User: Which surface of the target does this binder cover? The target is a methylmalonyl-CoA epimerase from a Chloroflexota bacterium, and the binder is an 83-residue minibinder.

Target: MKRVHHVGIAVADLDAAIKLYTDTLGGRLERRGRVEGLEFALIDAGGDELELLAPDDAESAIGKFVKERGPGIHHVAYGVDDIHRELDRLRAAGLEQAGDVRTGVHGTPIVFLHPKSVGGVLTELVQE

Starting binder: GIPELERRAEAALRRLEELGVELPGAIQATLEFALVLGDVQAWVEEHGPDDPENQRMLRRWVEYATDAIEFAERVIAKAEAAQ

Predicted complex (target, then binder):
Amino acid sequence: MKRVHHVGIAVADLDAAIKLYTDTLGGRLERRGRVEGLEFALIDAGGDELELLAPDDAESAIGKFVKERGPGIHHVAYGVDDIHRELDRLRAAGLEQAGDVRTGVHGTPIVFLHPKSVGGVLTELVQE
Amino acid sequence: GIPELERRAEAALRRLEELGVELPGAIQATLEFALVLGDVQAWVEEHGPDDPENQRMLRRWVEYATDAIEFAERVIAKAEAAQ
């Protein structure tokens, strides 16, 4: 693994989370917005990206995640140089993938790790 | 079922690309993960279909994927209505 590509964090209160990740933890707010009842904020944390996500209600896509699991890390994407070589290494270490490598929406190879291998966190490898 | 969710997720991803619409990263990631639910189900069937934790995991991701698909379909419908 080369570096963390980005981390998505589900939160109950976006304003409070922005304050925590900027004022207290030293990140910089780059952008915030809202789509279909989901508020989000992009935080630059020393060159790595955090995406904070706050649903308007508990029955929304992220709202059900927060209701069931509480606030926390929703997903992690790791950047890799060669996705097939990294998968070979991870498989030798006992980790399993979910599905085959495919082209992601930005045109680069991606693959998900099986949730049981990574403690239930949605984990993606992205070839850079 | 899972095959239908996979087909809906694929259709939604293709349509979002055609429309040039971006989703929040968490929804995008969940929608992309929906494409491989069949592989998660196959893993559960191979490694312990009677394990309550494996079944709870599978149900949870089916639910999250369903919600992400419905989110995407609403965004698509609004974008198409605006054309």

Expert: It covers a stretch of strands rich in histidine and glutamate, along with the flanking loops and short helices. The binder's second and third helices make most of the contacts. All structures and binding outcomes here are computed predictions, not measurements.

User: Call the best design so far the template, and make each round's mutations in that binder. Does M57→F tighten or loosen binding?

Expert: It loosens it, the prediction says. M57, in helix 3, rests against target H114, P115 and K116. The variant has no reliably modelled placement, so contacts cannot explain the loss. The starting design remains the template.

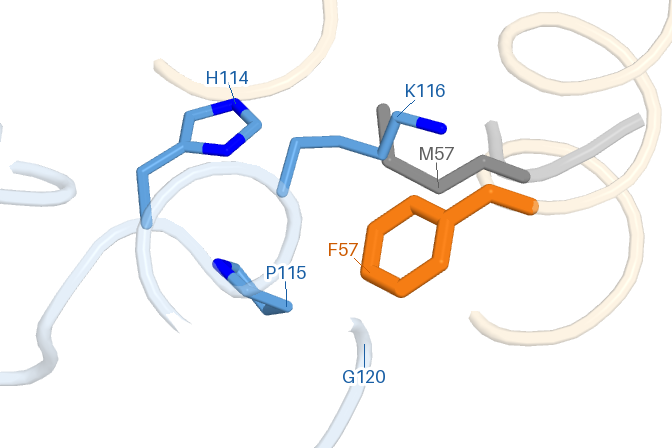
M57→F near target H114, P115 and K116, with the old side chain gray, the new one orange and target residues blue. Only one of the repeated predictions is pictured each time, with dashes for its possible hydrogen bonds; some don't hold up in repeat predictions, and the text doesn't count them.

User: What is the effect of Q28→I with V75→H?

Expert: Neutral, as predicted. In helix 2, isoleucine meets target V105 just as glutamine does. In helix 3, H75 reaches target V35 as well as E36, but binder R74 loses its salt bridge to E36. These changes may cancel, and the template stays.

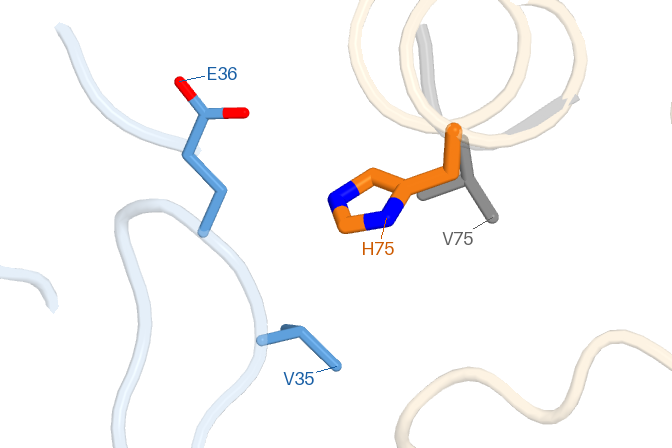
V75→H beside target V35 and E36.

User: Would binding suffer with E32→Y and V75→G?

Expert: Yes, it is predicted to. In the template, E32 of helix 2 lies against target F112, and V75 against target E36. The variant cannot be placed with confidence, and neither mutation can be singled out. Both are dropped.

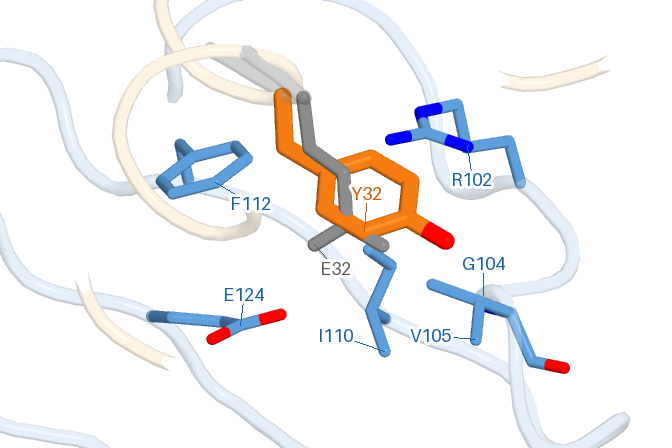
E32→Y overlaid on the template's pose, near target V105, F112 and E124.

User: Do E32→K, L35→D and K78→A make binding tighter or looser?

Expert: Looser, by the look of the model, which finds no convincing pose. The mutations reverse a charge near target E124, replace a leucine touching target R102, and remove the lysine that pairs with target E36. Any could matter, and none is kept.

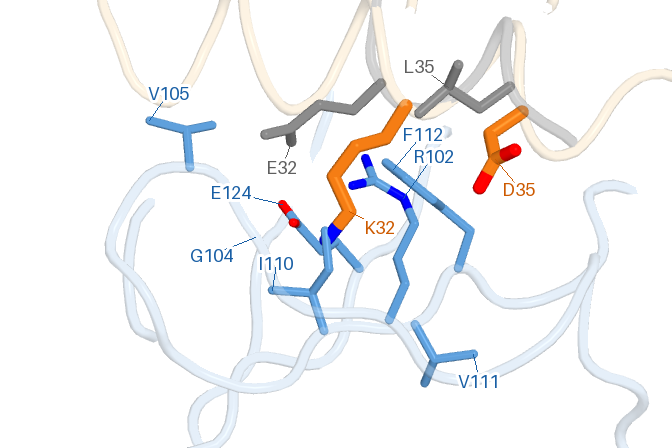
E32→K and L35→D overlaid on the template's pose, near target R102, F112 and E124.

User: How would you sum up E32→D with D39→N?

Expert: Negative, in the prediction. Both are conservative helix 2 changes: one shortens the acid beside target F112, and the other removes a charge beside target G99. Still, the placement becomes uncertain, so they are set aside.

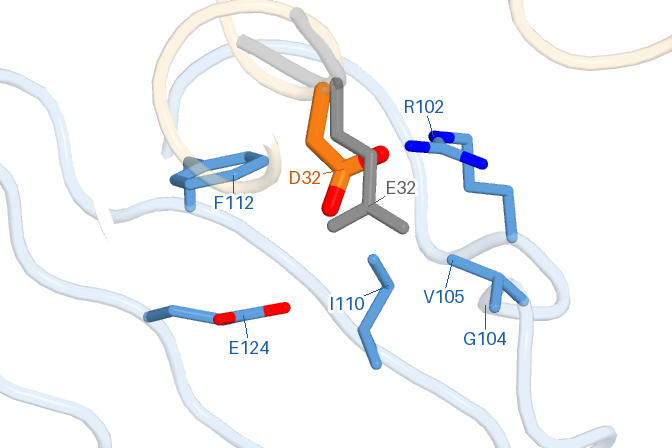
E32→D overlaid on the template's pose, near target I110, F112 and E124.

User: Would A26→K hurt binding?

Expert: Yes, predicted binding suffers, and the template stands. A26, early in helix 2, nestles against target L53 and H74 while its backbone hydrogen-bonds to target E51. Lysine may be too long for that spot, though there is no dependable pose to confirm it.

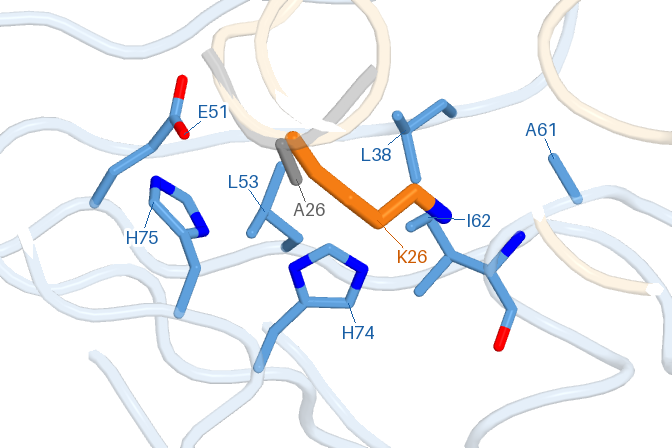
A26→K overlaid on the template's pose, near target E51, L53 and H74.

User: With E32→K alone, is binding tightened or loosened?

Expert: Loosened, going by the prediction, so the glutamate stays. E32 sits near the like charge of target E124, which makes lysine look attractive, yet no trustworthy pose emerges. Charge alone seems a poor guide here.

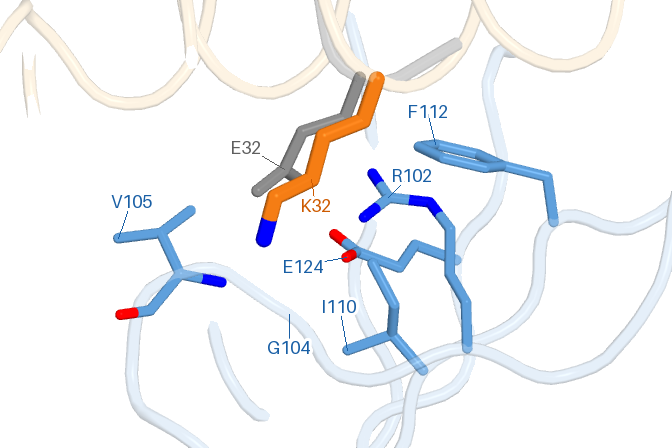
E32→K overlaid on the template's pose, near target V105, F112 and E124.

User: What is the verdict on G25→R with V40→E?

Expert: Positive, with a large predicted gain. At the start of helix 2, G25 offers only a backbone hydrogen bond to target E51. Arginine keeps it, lies along target H6 and E51, and forms a salt bridge with target E49. Further along, E40 hydrogen-bonds to target H114, which valine only touches. Both add plausible polar partners, though this round cannot divide the credit. This becomes the template.

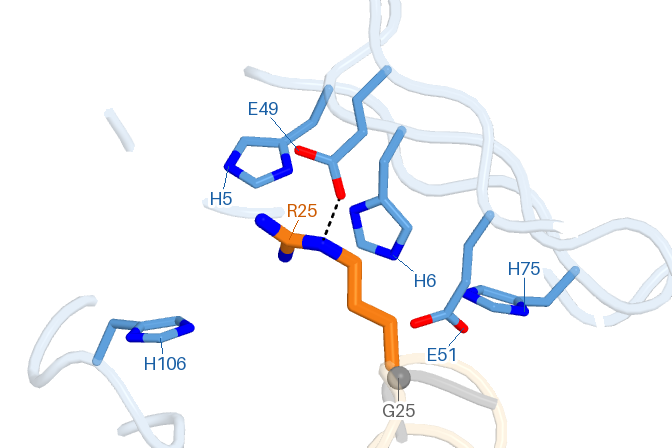
G25→R among target H6, E49 and E51.

User: Would R25→D cost any binding?

Expert: Yes, a loss is predicted. Aspartate retains the backbone bond and still touches target H6 and E51, but the salt bridge is gone and its negative charge sits near target E49 and E51. Repulsion probably contributes. R25 stays.

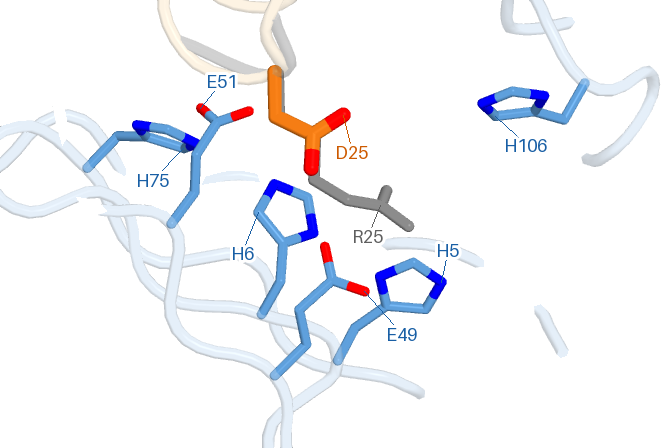
R25→D among target H6, E49 and E51.

User: Do R25→D, F33→L and M57→F together strengthen or weaken binding?

Expert: They weaken it sharply in the prediction, leaving no credible pose. Besides putting an acid at 25 and a ring at 57, they shrink F33, which rests on the hydrophobic target residues F112, P115 and L122. That may add to the damage, but it is not isolated. The template is unchanged.

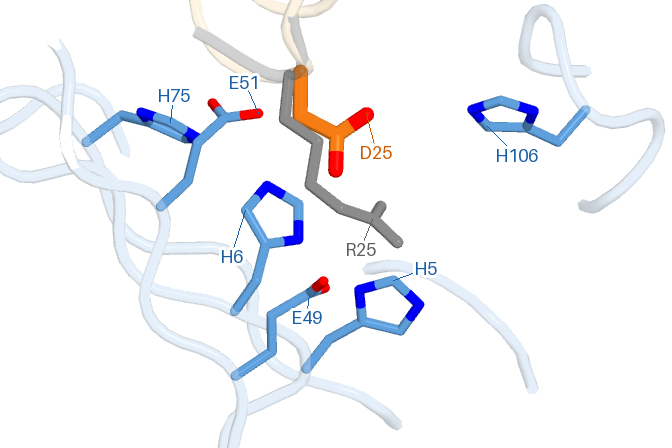
R25→D near target H6, E49 and E51.

User: And the effect of F71→L?

Expert: Positive, as modelled. F71, in helix 3, touches target V35, E36, L38 and A61, while leucine touches just E36 and A61. A smaller hydrophobic side chain may sit more comfortably at this edge, though the contacts do not really explain the gain. L71 joins the template.

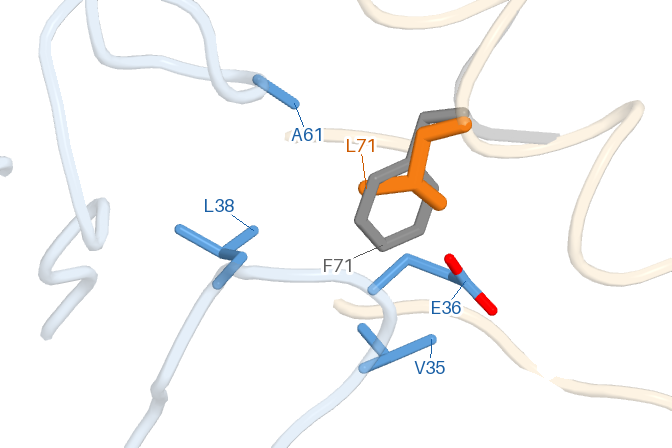
F71→L beside target V35, E36, L38 and A61.

User: If D39→N were made alone, would binding suffer?

Expert: No, it is expected to hold steady. Either side chain rests against target G99, so the charge seems dispensable in this template. D39 is retained.

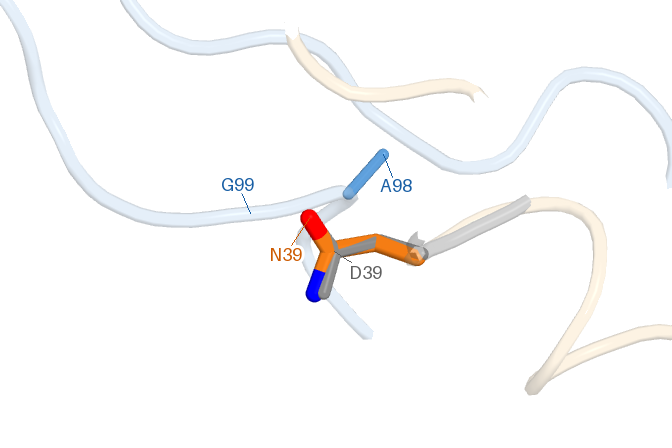
D39→N beside target A98 and G99.

User: Is binding tighter or looser with R25→G?

Expert: Much looser, the model suggests. Glycine preserves the backbone bond to target E51 but gives up the salt bridge to target E49 and the side-chain contact with target H6. Since E40 is still present, this isolates the arginine as a major contributor, and it stays.

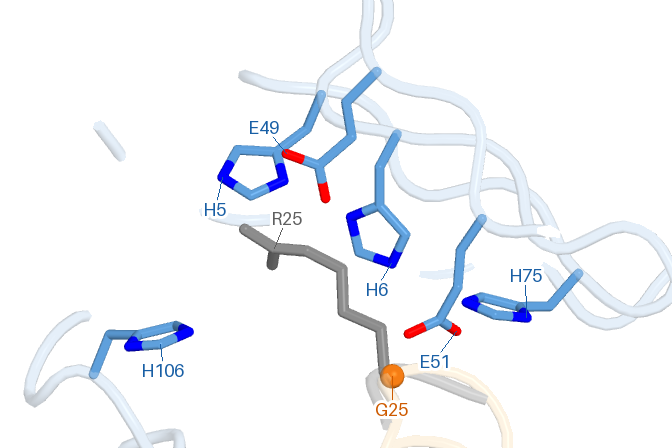
R25→G among target H6, E49 and E51.

User: What is the net effect of E40→F and D67→E?

Expert: Negative, by prediction. F40 leans on target H114 and P115 but cannot make glutamate's hydrogen bond to H114. In helix 3, E67 keeps the salt bridge to target K64 and adds a bond to its backbone. The lost bond at 40 is a plausible but unproven cause. Neither is adopted.

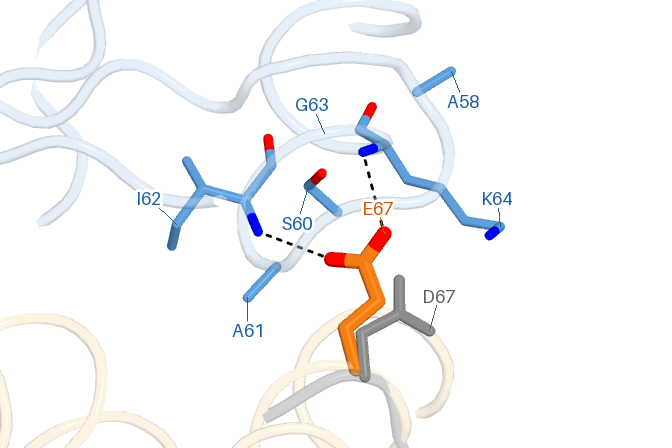
D67→E near target A61 and K64.

User: Would binding suffer from R25→H, W43→L and K78→R?

Expert: Yes, it is expected to. H25 makes a hydrogen bond to target E49 in place of the salt bridge. L43, in helix 2, loses tryptophan's hydrogen bond to target E96 and its contact with target K116. R78 still pairs with target E36, so the first two are the likelier causes. The template holds.

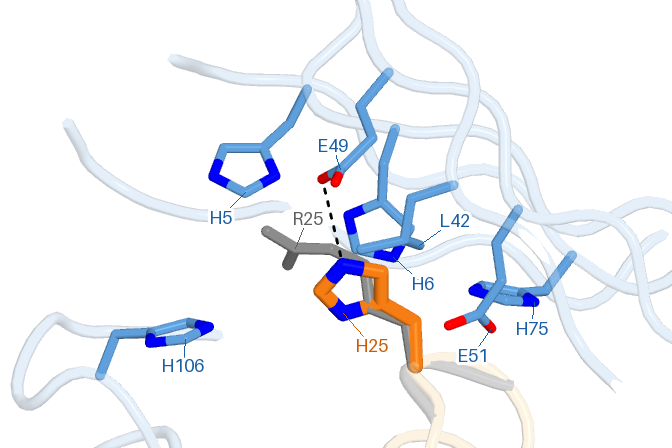
R25→H among target H6, E49 and E51.

User: Does R60→Q tighten or loosen binding?

Expert: It tightens it, by the look of the prediction. R60, in helix 3, forms a salt bridge with target E68 but also sits near the positive target R69. Neutral glutamine gives up the bridge and settles against R69, and binder M57 now reaches target G120. Relieving the repulsion seems to outweigh the lost pair. Q60 enters the template.

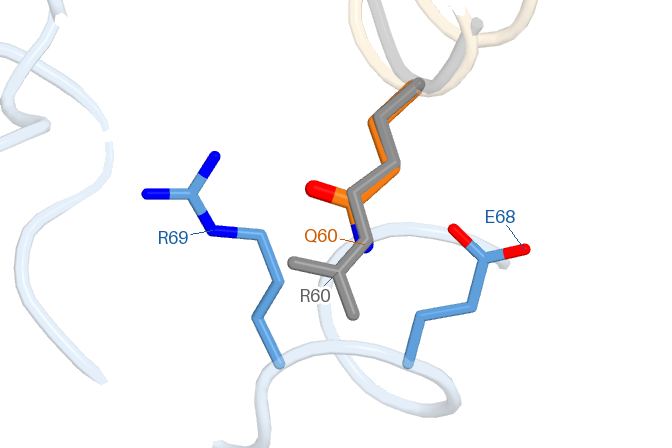
R60→Q beside target E68 and R69.

User: How do N54→D, M57→F and W61→E affect binding?

Expert: Positively, in the model. All lie in helix 3. D54 turns a hydrogen bond with target K116 into a salt bridge, although binder D51 loses its own bridge there. F57 keeps methionine's contacts with target P115, K116 and G120 and adds R69. E61 gives up tryptophan's contacts with target F65, H74 and L122, and only grazes R69 and P115.

M57→F alone lowers predicted binding in the starting design, so context appears to matter. Perhaps removing the bulky W61 makes room for the ring, but no mutation can take sole credit. All three carry forward.

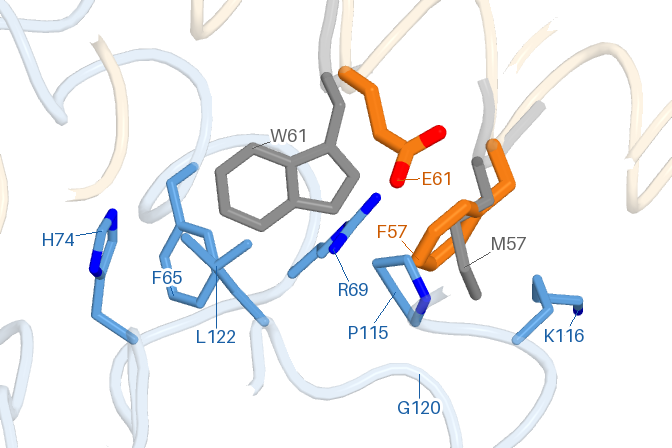
M57→F and W61→E near target F65, R69, P115 and K116.

User: Would R25→P, V36→D and D39→G harm binding?

Expert: Yes, severely, according to the prediction. Proline has no backbone NH to donate, and position 25 loses its bond to target E51 along with its contacts to H6 and E49. D36 gains a salt bridge with target R102 but leaves G99, while G39 only brushes target A98 and H114. Losing the arginine probably matters, and proline and glycine may also disturb helix 2. None is kept.

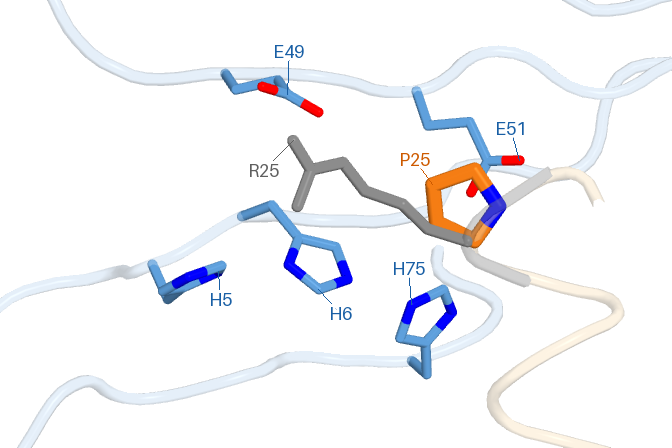
R25→P near target H6, E49 and E51.

User: Which design comes out best overall?

Expert: The one carrying G25→R, V40→E, N54→D, M57→F, R60→Q, W61→E and F71→L. It has a confidently modelled interface and is predicted to bind far better than the start.

Final binder: GIPELERRAEAALRRLEELGVELPRAIQATLEFALVLGDEQAWVEEHGPDDPEDQRFLRQEVEYATDAIELAERVIAKAEAAQ

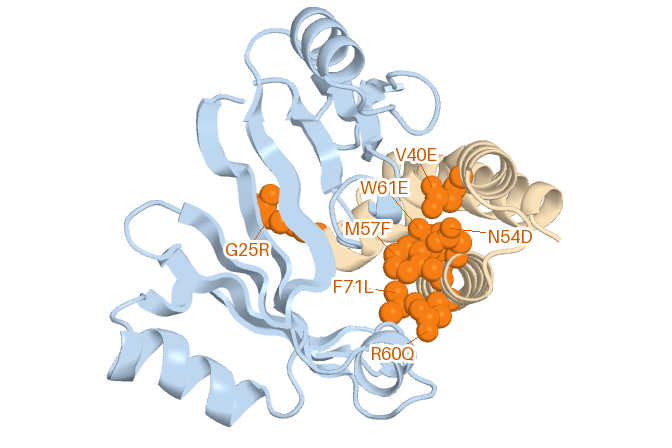
The whole final complex, with the target pale blue, the binder pale orange and side chains that differ from the start as orange spheres.

User: What does this target want from a binder?

Expert: Most clearly, the predictions favor arginine at binder position 25, reaching across target H6, E49 and E51, with the backbone at 25 and 26 free to bond to E51. Along helix 2, they favor small alanine at 26 and retaining E32. The best design also has F33 on the target's hydrophobic patch, E40 bonded to target H114 and W43 bonded to target E96, though none of these is tested alone.

On helix 3, they favor neutral glutamine at 60 beside target R69, leucine at 71, and D54, F57 and E61 as a set. Charges are complementary along this edge: binder D54 and D67 pair with target K116 and K64, and binder R74 and K78 with target E36.

They disfavor glycine or an acid at 25, lysine at 26 or 32, arginine at 60, and phenylalanine at 57 in its original surroundings.